Scientist: How does a binder cover exposed hydrophobic side chains while accommodating the charged ones around them? That is the problem at this site on a STAS domain-containing protein from Planctomycetota.

The target sequence is: MRIDRGPDWLIVQLTPTDEPFDNLADRLWSLLDQHFVYRLVLEMDTIDFFPSQLMGQLVMLHKRVLKHGGALRLSGLSPECLEALHVCRLDQALPHFSTRCEAVHAGQLART

The starting minibinder, 75 residues in three helices, is: HRYISKPMRDMAEDILEVAIKAQKDLADPNVSDREADDTFTESFAAVLAKHSAISFQKNLEELDYAIEEIEKERQ

Predicted complex (target, then binder):
Amino acid sequence: MRIDRGPDWLIVQLTPTDEPFDNLADRLWSLLDQHFVYRLVLEMDTIDFFPSQLMGQLVMLHKRVLKHGGALRLSGLSPECLEALHVCRLDQALPHFSTRCEAVHAGQLART
Amino acid sequence: HRYISKPMRDMAEDILEVAIKAQKDLADPNVSDREADDTFTESFAAVLAKHSAISFQKNLEELDYAIEEIEKERQ
């Protein structure tokens, strides 16, 4: 995985070498805890397939970061992977944005 | 697609039940994060195995349509 630290967010890009995903939530949690940041943008633009185990790991991580007042946002999902998330009705719990920039700035653009 | 085959509808119903359980577990403070993961992962894998004649990956649009229709009927 590739890691970038923003002022309020940790930005992590998954790579194919991060498989298997059976402990992904614990690995990502450890990174958040090491950086004292509990707001995560997970970039998934290198993922071609969204297996059930990966969805389960993201469910676990989402629930964990919310308990710490943090957030999990996804970016870079292919249309197929995004549809898979929607079919499982996980797209509201795991908000998706086209880019890391949009994920970091979501909800900050207010219009009156 | 106005027509939904019975096999497709049966799979869609099972996926919807997995989705409903996942939402309940996400909202329930008495369900640990690991329990929510285990339940979702095991239940979804069981649905895919039960409906092995239908590829989830190849039928996402049809499954989404079928699930939406079932959701409408339940409202």

Colleague: All structures and outcomes here are computed rather than measured, with each effect inferred by comparing modelled interfaces. Every candidate is judged against the parent sequence, meaning the best design so far.

Scientist: What happens with R34Y in the binder's second helix and D64V in its third?

Colleague: Predicted affinity decreases. Binder Arg34 forms a salt bridge with target Asp26, whereas tyrosine hydrogen-bonds to target Asp26 and Arg64. Binder Asp64 pairs with target Arg89 and hydrogen-bonds to His86, whereas valine rests against target His86 and Val87. Losing two salt bridges may outweigh the new contacts, but neither edit is isolated. The parent sequence stays as it is, as it does after any decrease.

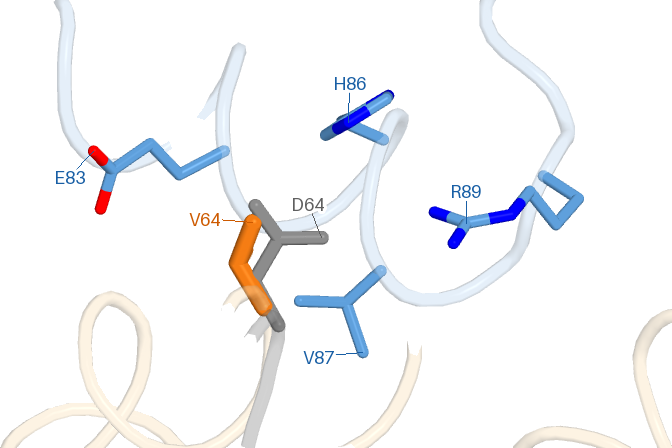
D64V is shown with the old side chain in gray, the new one in orange, and target Glu83, His86, Val87 and Arg89 in blue. Throughout, dashed lines are the polar contacts of just the one model drawn; the text goes by what most predictions agree on, which may be fewer bonds.

Scientist: And A19E, in the first helix?

Colleague: Predicted affinity decreases sharply. Both alanine and glutamate lie against target Arg89, but the new acid forms no salt bridge, and binder Phe40 loses contact with target Cys88. The larger, charged side chain may disturb a close fit.

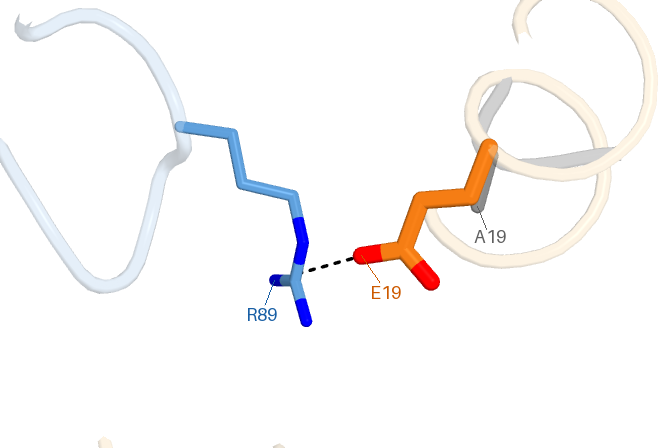
A19E appears beside target Arg89, with the old binder laid onto the new pose.

Scientist: How about I15L in the first helix with I67W in the third?

Colleague: There is a large decrease in predicted affinity. In the parent sequence, Ile15 touches target Val87 and Ile67 touches target Arg89. The candidate cannot be placed reliably on the target, so there are no new contacts to explain the loss.

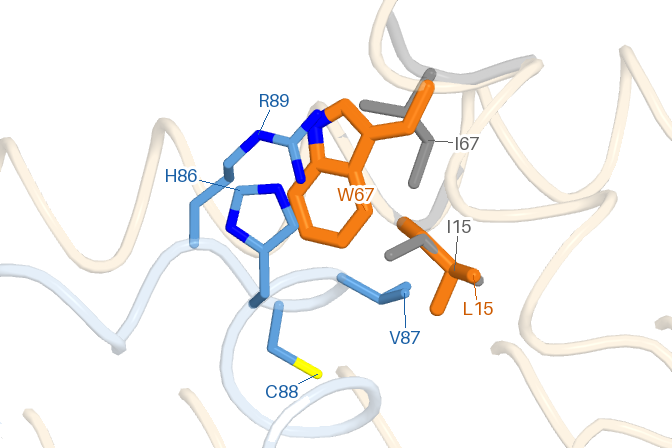
I67W and I15L are overlaid on the earlier design's pose, near target His86, Val87, Cys88 and Arg89.

Scientist: What does F56V do in the third helix?

Colleague: It decreases predicted affinity greatly. Binder Phe56 covers target Ala84 and Val87, while valine makes no lasting contact. It is still hydrophobic, but probably too short to reach this patch. Farther away, binder Arg34 loses its salt bridge to target Asp26.

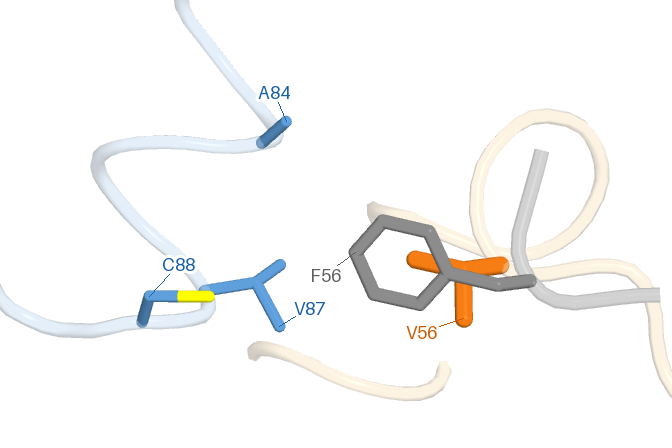
F56V is shown with target Ala84, Val87 and Cys88.

Scientist: Suppose T41S, in the second helix, comes with F56E?

Colleague: Predicted affinity decreases steeply. Binder Thr41 sits against target Gln53, which the smaller serine only grazes. Glutamate at binder position 56 finds no stable partner, and binder Gln57 loses target Phe49. A charge seems ill suited to the nonpolar patch that the ring covers, though either edit could contribute.

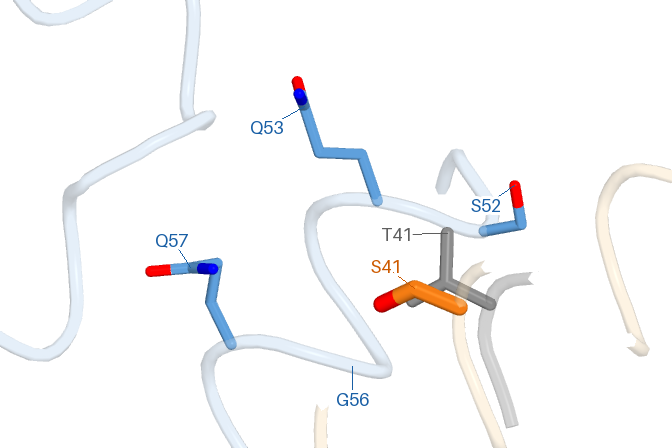
T41S is shown near target Ser52, Gln53, Gly56 and Gln57.

Scientist: What about I67K on its own?

Colleague: Predicted affinity decreases. Isoleucine lies along target Arg89, but lysine contacts target Val87 instead, and binder Asp64 loses its salt bridge to that arginine. An added positive charge plausibly upsets the neighboring ion pair.

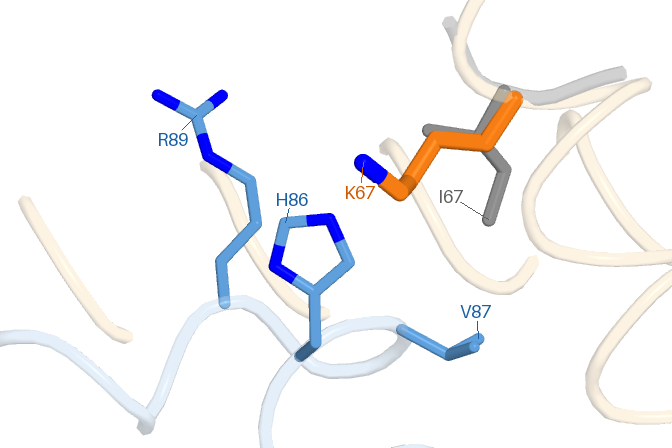
I67K appears with target His86, Val87 and Arg89.

Scientist: How does F56N fare?

Colleague: The decrease in predicted affinity is large, and no trustworthy bound arrangement emerges. Asparagine is small and polar, so it presumably cannot replace the ring's hydrophobic contact with target Ala84 and Val87.

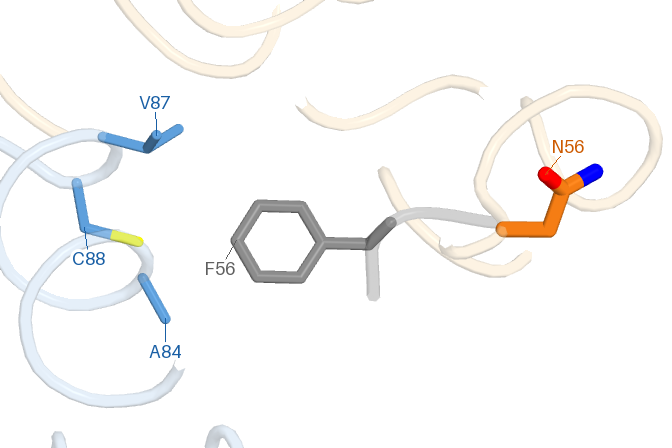
F56N is laid onto the earlier design's pose beside target Ala84, Val87 and Cys88.

Scientist: And F56L together with L26N, in the first helix?

Colleague: Again predicted affinity decreases sharply, with the binder's placement uncertain. In the parent sequence, Leu26 meets target Val59, a nonpolar partner that asparagine should suit less well. Leucine at binder position 56 keeps hydrophobicity but lacks the broad aromatic face. This pair cannot tell us whether leucine alone would serve there.

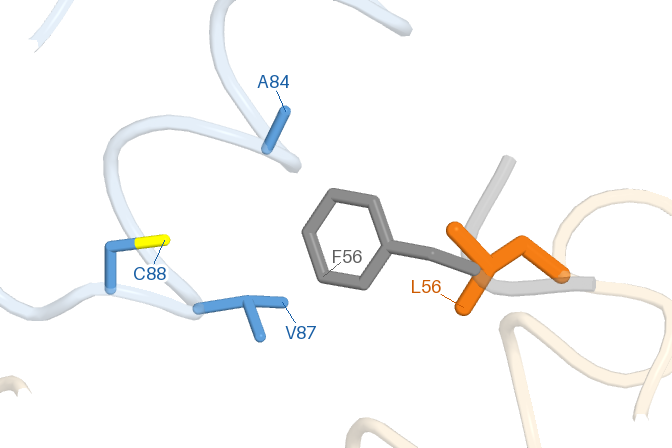
F56L is superimposed on the earlier design's pose, with target Ala84, Val87 and Cys88.

Scientist: What follows from F40T in the second helix?

Colleague: A large decrease in predicted affinity. Binder Phe40 reaches a hydrophobic cluster of target Met55, Cys88 and Leu90, while threonine contacts only target Gly56. The short side chain probably leaves that cluster uncovered, and contacts gained elsewhere do not appear to compensate.

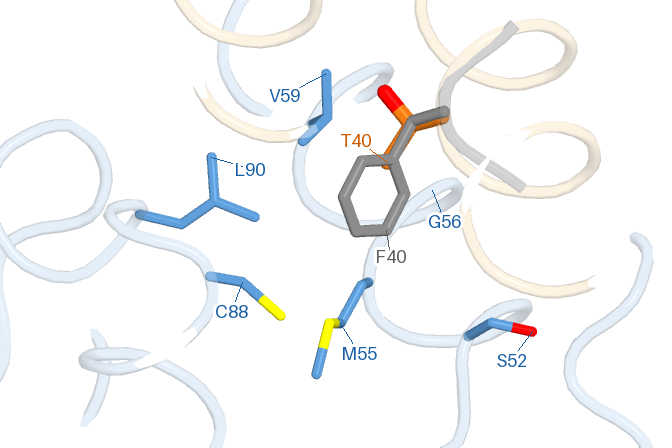
F40T is shown among target Ser52, Met55, Gly56, Val59, Cys88 and Leu90.

Scientist: What about D33W and A45D, both in the second helix?

Colleague: Predicted affinity increases greatly. Binder Asp33 touches target Met60 and Lys63 and forms a salt bridge with Arg64. Tryptophan gives up that bridge but lies against all three, plus target Lys67. Lysine and arginine have long carbon stems that can suit a broad ring.

Meanwhile, binder Ala45 has no consistent contact, whereas aspartate hydrogen-bonds to target Ser52. Either gain could matter, and together they seem to outweigh a lost backbone hydrogen bond between binder Leu26 and target Lys63. Both edits enter the parent sequence.

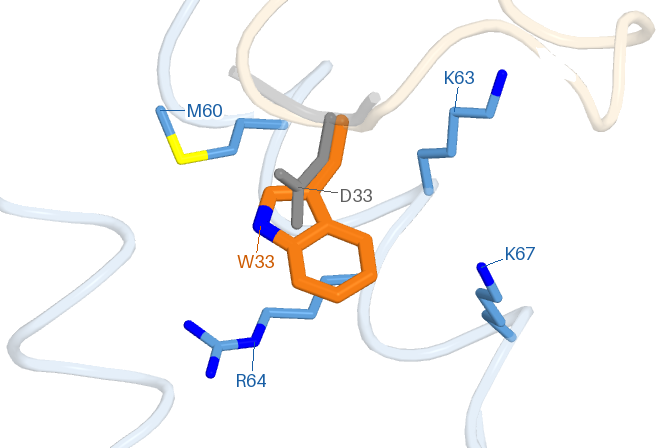
D33W is shown with target Met60, Lys63, Arg64 and Lys67.

Scientist: On that background, what does L60I do in the third helix?

Colleague: Predicted affinity decreases sharply. Both side chains touch target Glu80, Glu83 and Ala84, so the contacts do not explain it. Isoleucine branches closer to the backbone, which might alter the fit or strain the helix.

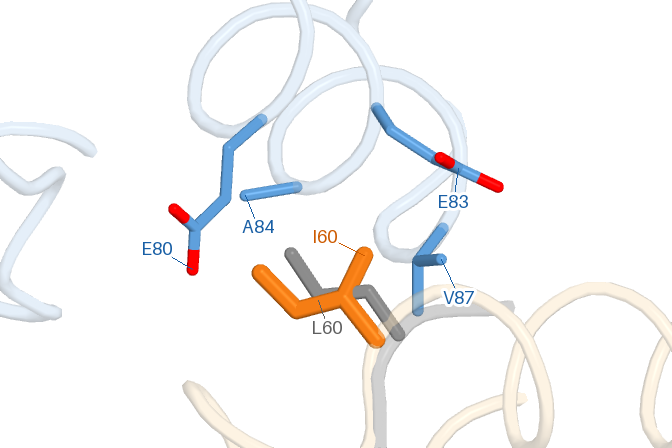
L60I appears beside target Glu80, Glu83, Ala84 and Val87.

Scientist: And I15L paired with F44V, in the second helix?

Colleague: That candidate's predicted affinity decreases. Binder position 15 only brushes target Val87 with either side chain. Binder Phe44 contacts target Ser52 and Cys88, and valine keeps only the serine. Shorter reach is a reasonable explanation, although I15L may contribute.

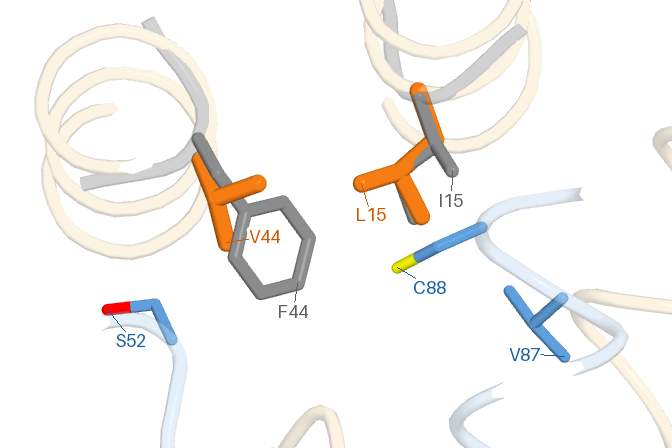
F44V and I15L are shown with target Ser52, Val87 and Cys88.

Scientist: What if two leucines change, with L26F and L60F?

Colleague: Predicted affinity decreases greatly. In the parent sequence, Leu26 fits against target Val59, His62 and Lys63, and Leu60 against target Glu80, Glu83 and Ala84. One or both rings may be too bulky, but the modelled complex is too uncertain to show it.

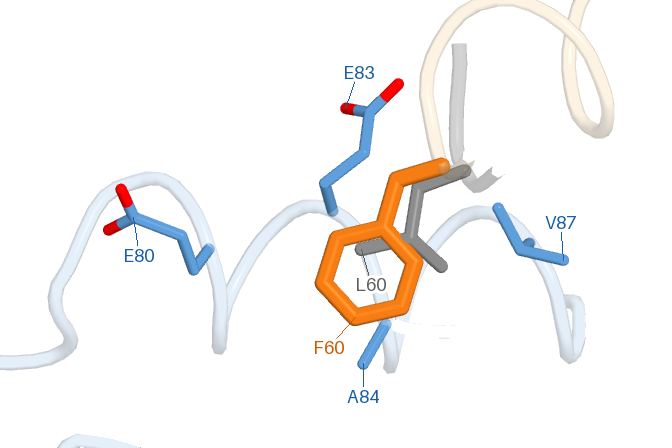
L60F is shown near target Glu80, Glu83, Ala84 and Val87.

Scientist: How does F40G combine with F44V?

Colleague: The pair brings a steep decrease in predicted affinity. Glycine gives up target Met55, Cys88 and Leu90 and scarcely meets Gly56, while valine again keeps only target Ser52. Removing both rings probably strips much of the hydrophobic surface from the middle of this helix.

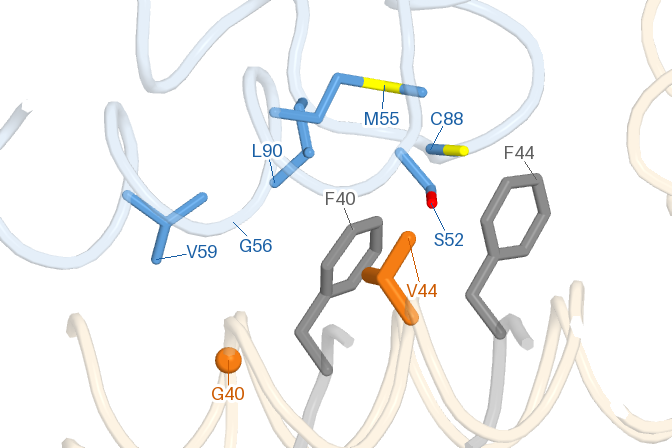
F40G and F44V appear with target Ser52, Met55, Gly56, Val59, Cys88 and Leu90.

Scientist: What is the effect of D64M?

Colleague: Predicted affinity decreases by a wide margin. Binder Asp64 sits near the like charge of target Glu83 but forms a salt bridge with target Arg89. Methionine removes both interactions and lies against target His86, Val87 and Arg89. The ion pair seems worth more than the added packing, consistent with the candidate containing D64V.

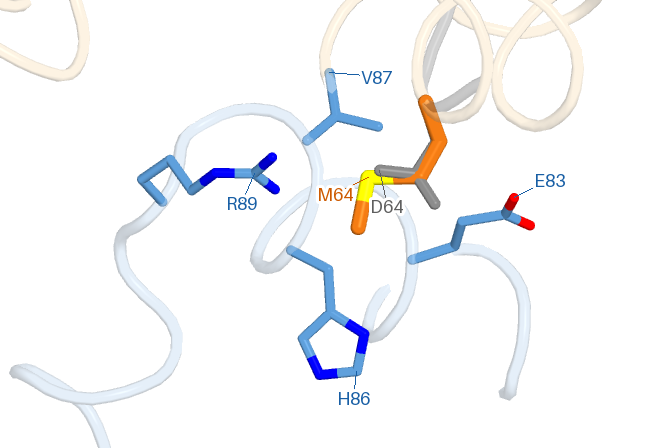
D64M is shown beside target Glu83, His86, Val87 and Arg89.

Scientist: And F40R?

Colleague: It strongly decreases predicted affinity. Arginine hydrogen-bonds to target Ser52, including its backbone, in place of the ring's contacts with target Met55, Gly56, Cys88 and Leu90. Binder Asp25 and Asp28 also lose backbone hydrogen bonds to target Lys63. Length alone apparently cannot satisfy this nonpolar cluster.

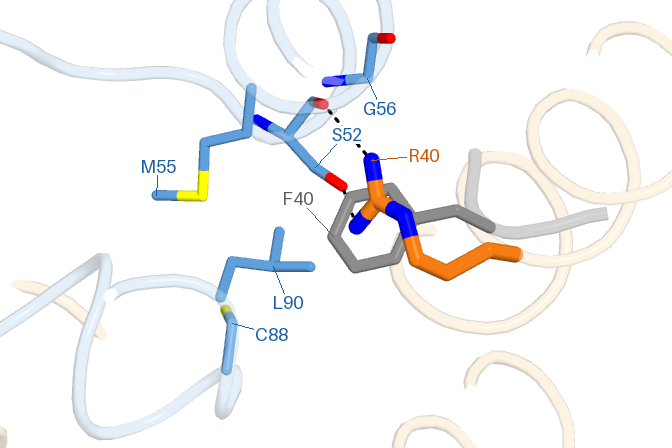
F40R is shown among target Ser52, Met55, Gly56, Cys88 and Leu90.

Scientist: What does D37G do in the second helix?

Colleague: Predicted affinity increases. Binder Asp37 contacts target Gly56 and Met60 and hydrogen-bonds to Gln57, while glycine only skims target Gly56, Val59 and Met60. Elsewhere, binder Thr41 regains target Gln53, and binder Arg34 no longer sits near the like charge of target Arg64. Removing a charged group from a tight, largely nonpolar spot may let the helix settle better. D37G joins the parent sequence.

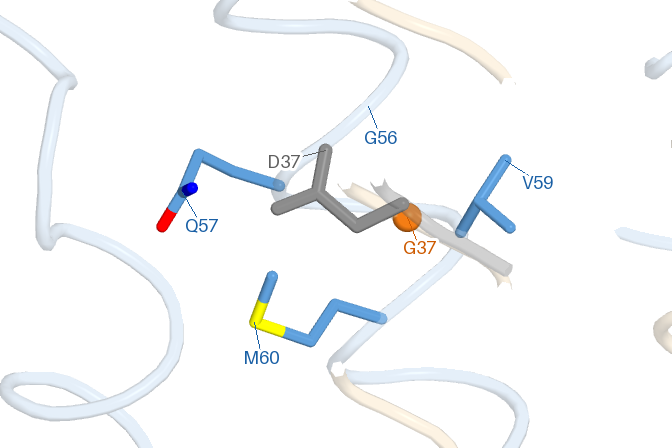
D37G appears opposite target Gly56, Gln57, Val59 and Met60.

Scientist: What about L26K with F40A?

Colleague: Predicted affinity decreases. Binder Leu26 rests on target Val59, His62 and Lys63, whereas lysine makes only glancing contact with target His62, Lys63 and Ala93. Alanine at binder position 40 meets target Val59 instead of Met55, Cys88 and Leu90. Binder Phe44 picks up target Met55, but that seems insufficient to offset the packing lost at the two edited positions.

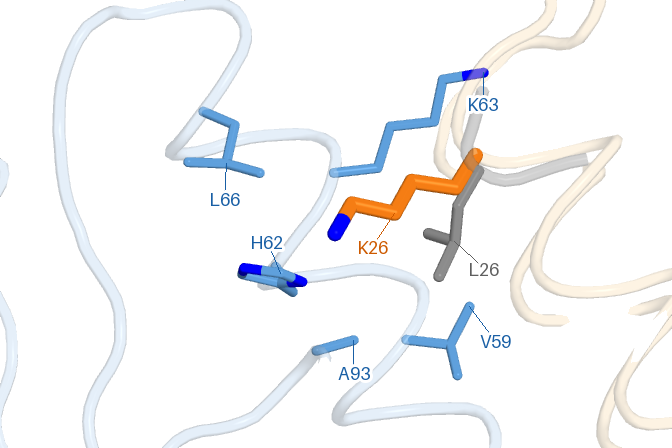
L26K is shown with target Val59, His62, Lys63, Leu66 and Ala93.

Scientist: Which design ranks highest overall?

Colleague: The one carrying D33W, D37G and A45D. Its predicted affinity is far above that of the start, and its interface is modelled with confidence.

Its sequence is: HRYISKPMRDMAEDILEVAIKAQKDLADPNVSWREAGDTFTESFDAVLAKHSAISFQKNLEELDYAIEEIEKERQ

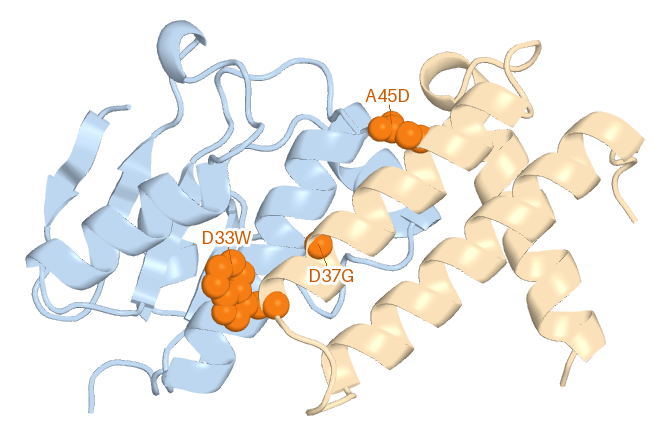
The final complex has the target in pale blue and the binder in pale orange, with orange spheres marking D33W, D37G and A45D.

Scientist: So what does this target want from a binder?

Colleague: The predictions favor aromatic rings on its hydrophobic patches: binder Phe40 against target Met55, Cys88 and Leu90, and binder Phe56 against target Ala84, Val87 and Cys88. Binder position 60 prefers leucine even to isoleucine. Binder Leu26 and Phe44 also appear useful, though that evidence comes from paired edits.

Around this core, they favor an acid at binder position 64 for target Arg89, and small residues at binder positions 19 and 37. Binder Trp33, across target Met60, Lys63 and Arg64, is favored jointly with binder Asp45, which hydrogen-bonds to target Ser52.

The predictions argue against small or polar replacements for the binder's rings at 40 and 56, glutamate at 19, lysine at 67, and trading the salt bridge at 64 for hydrophobic contact.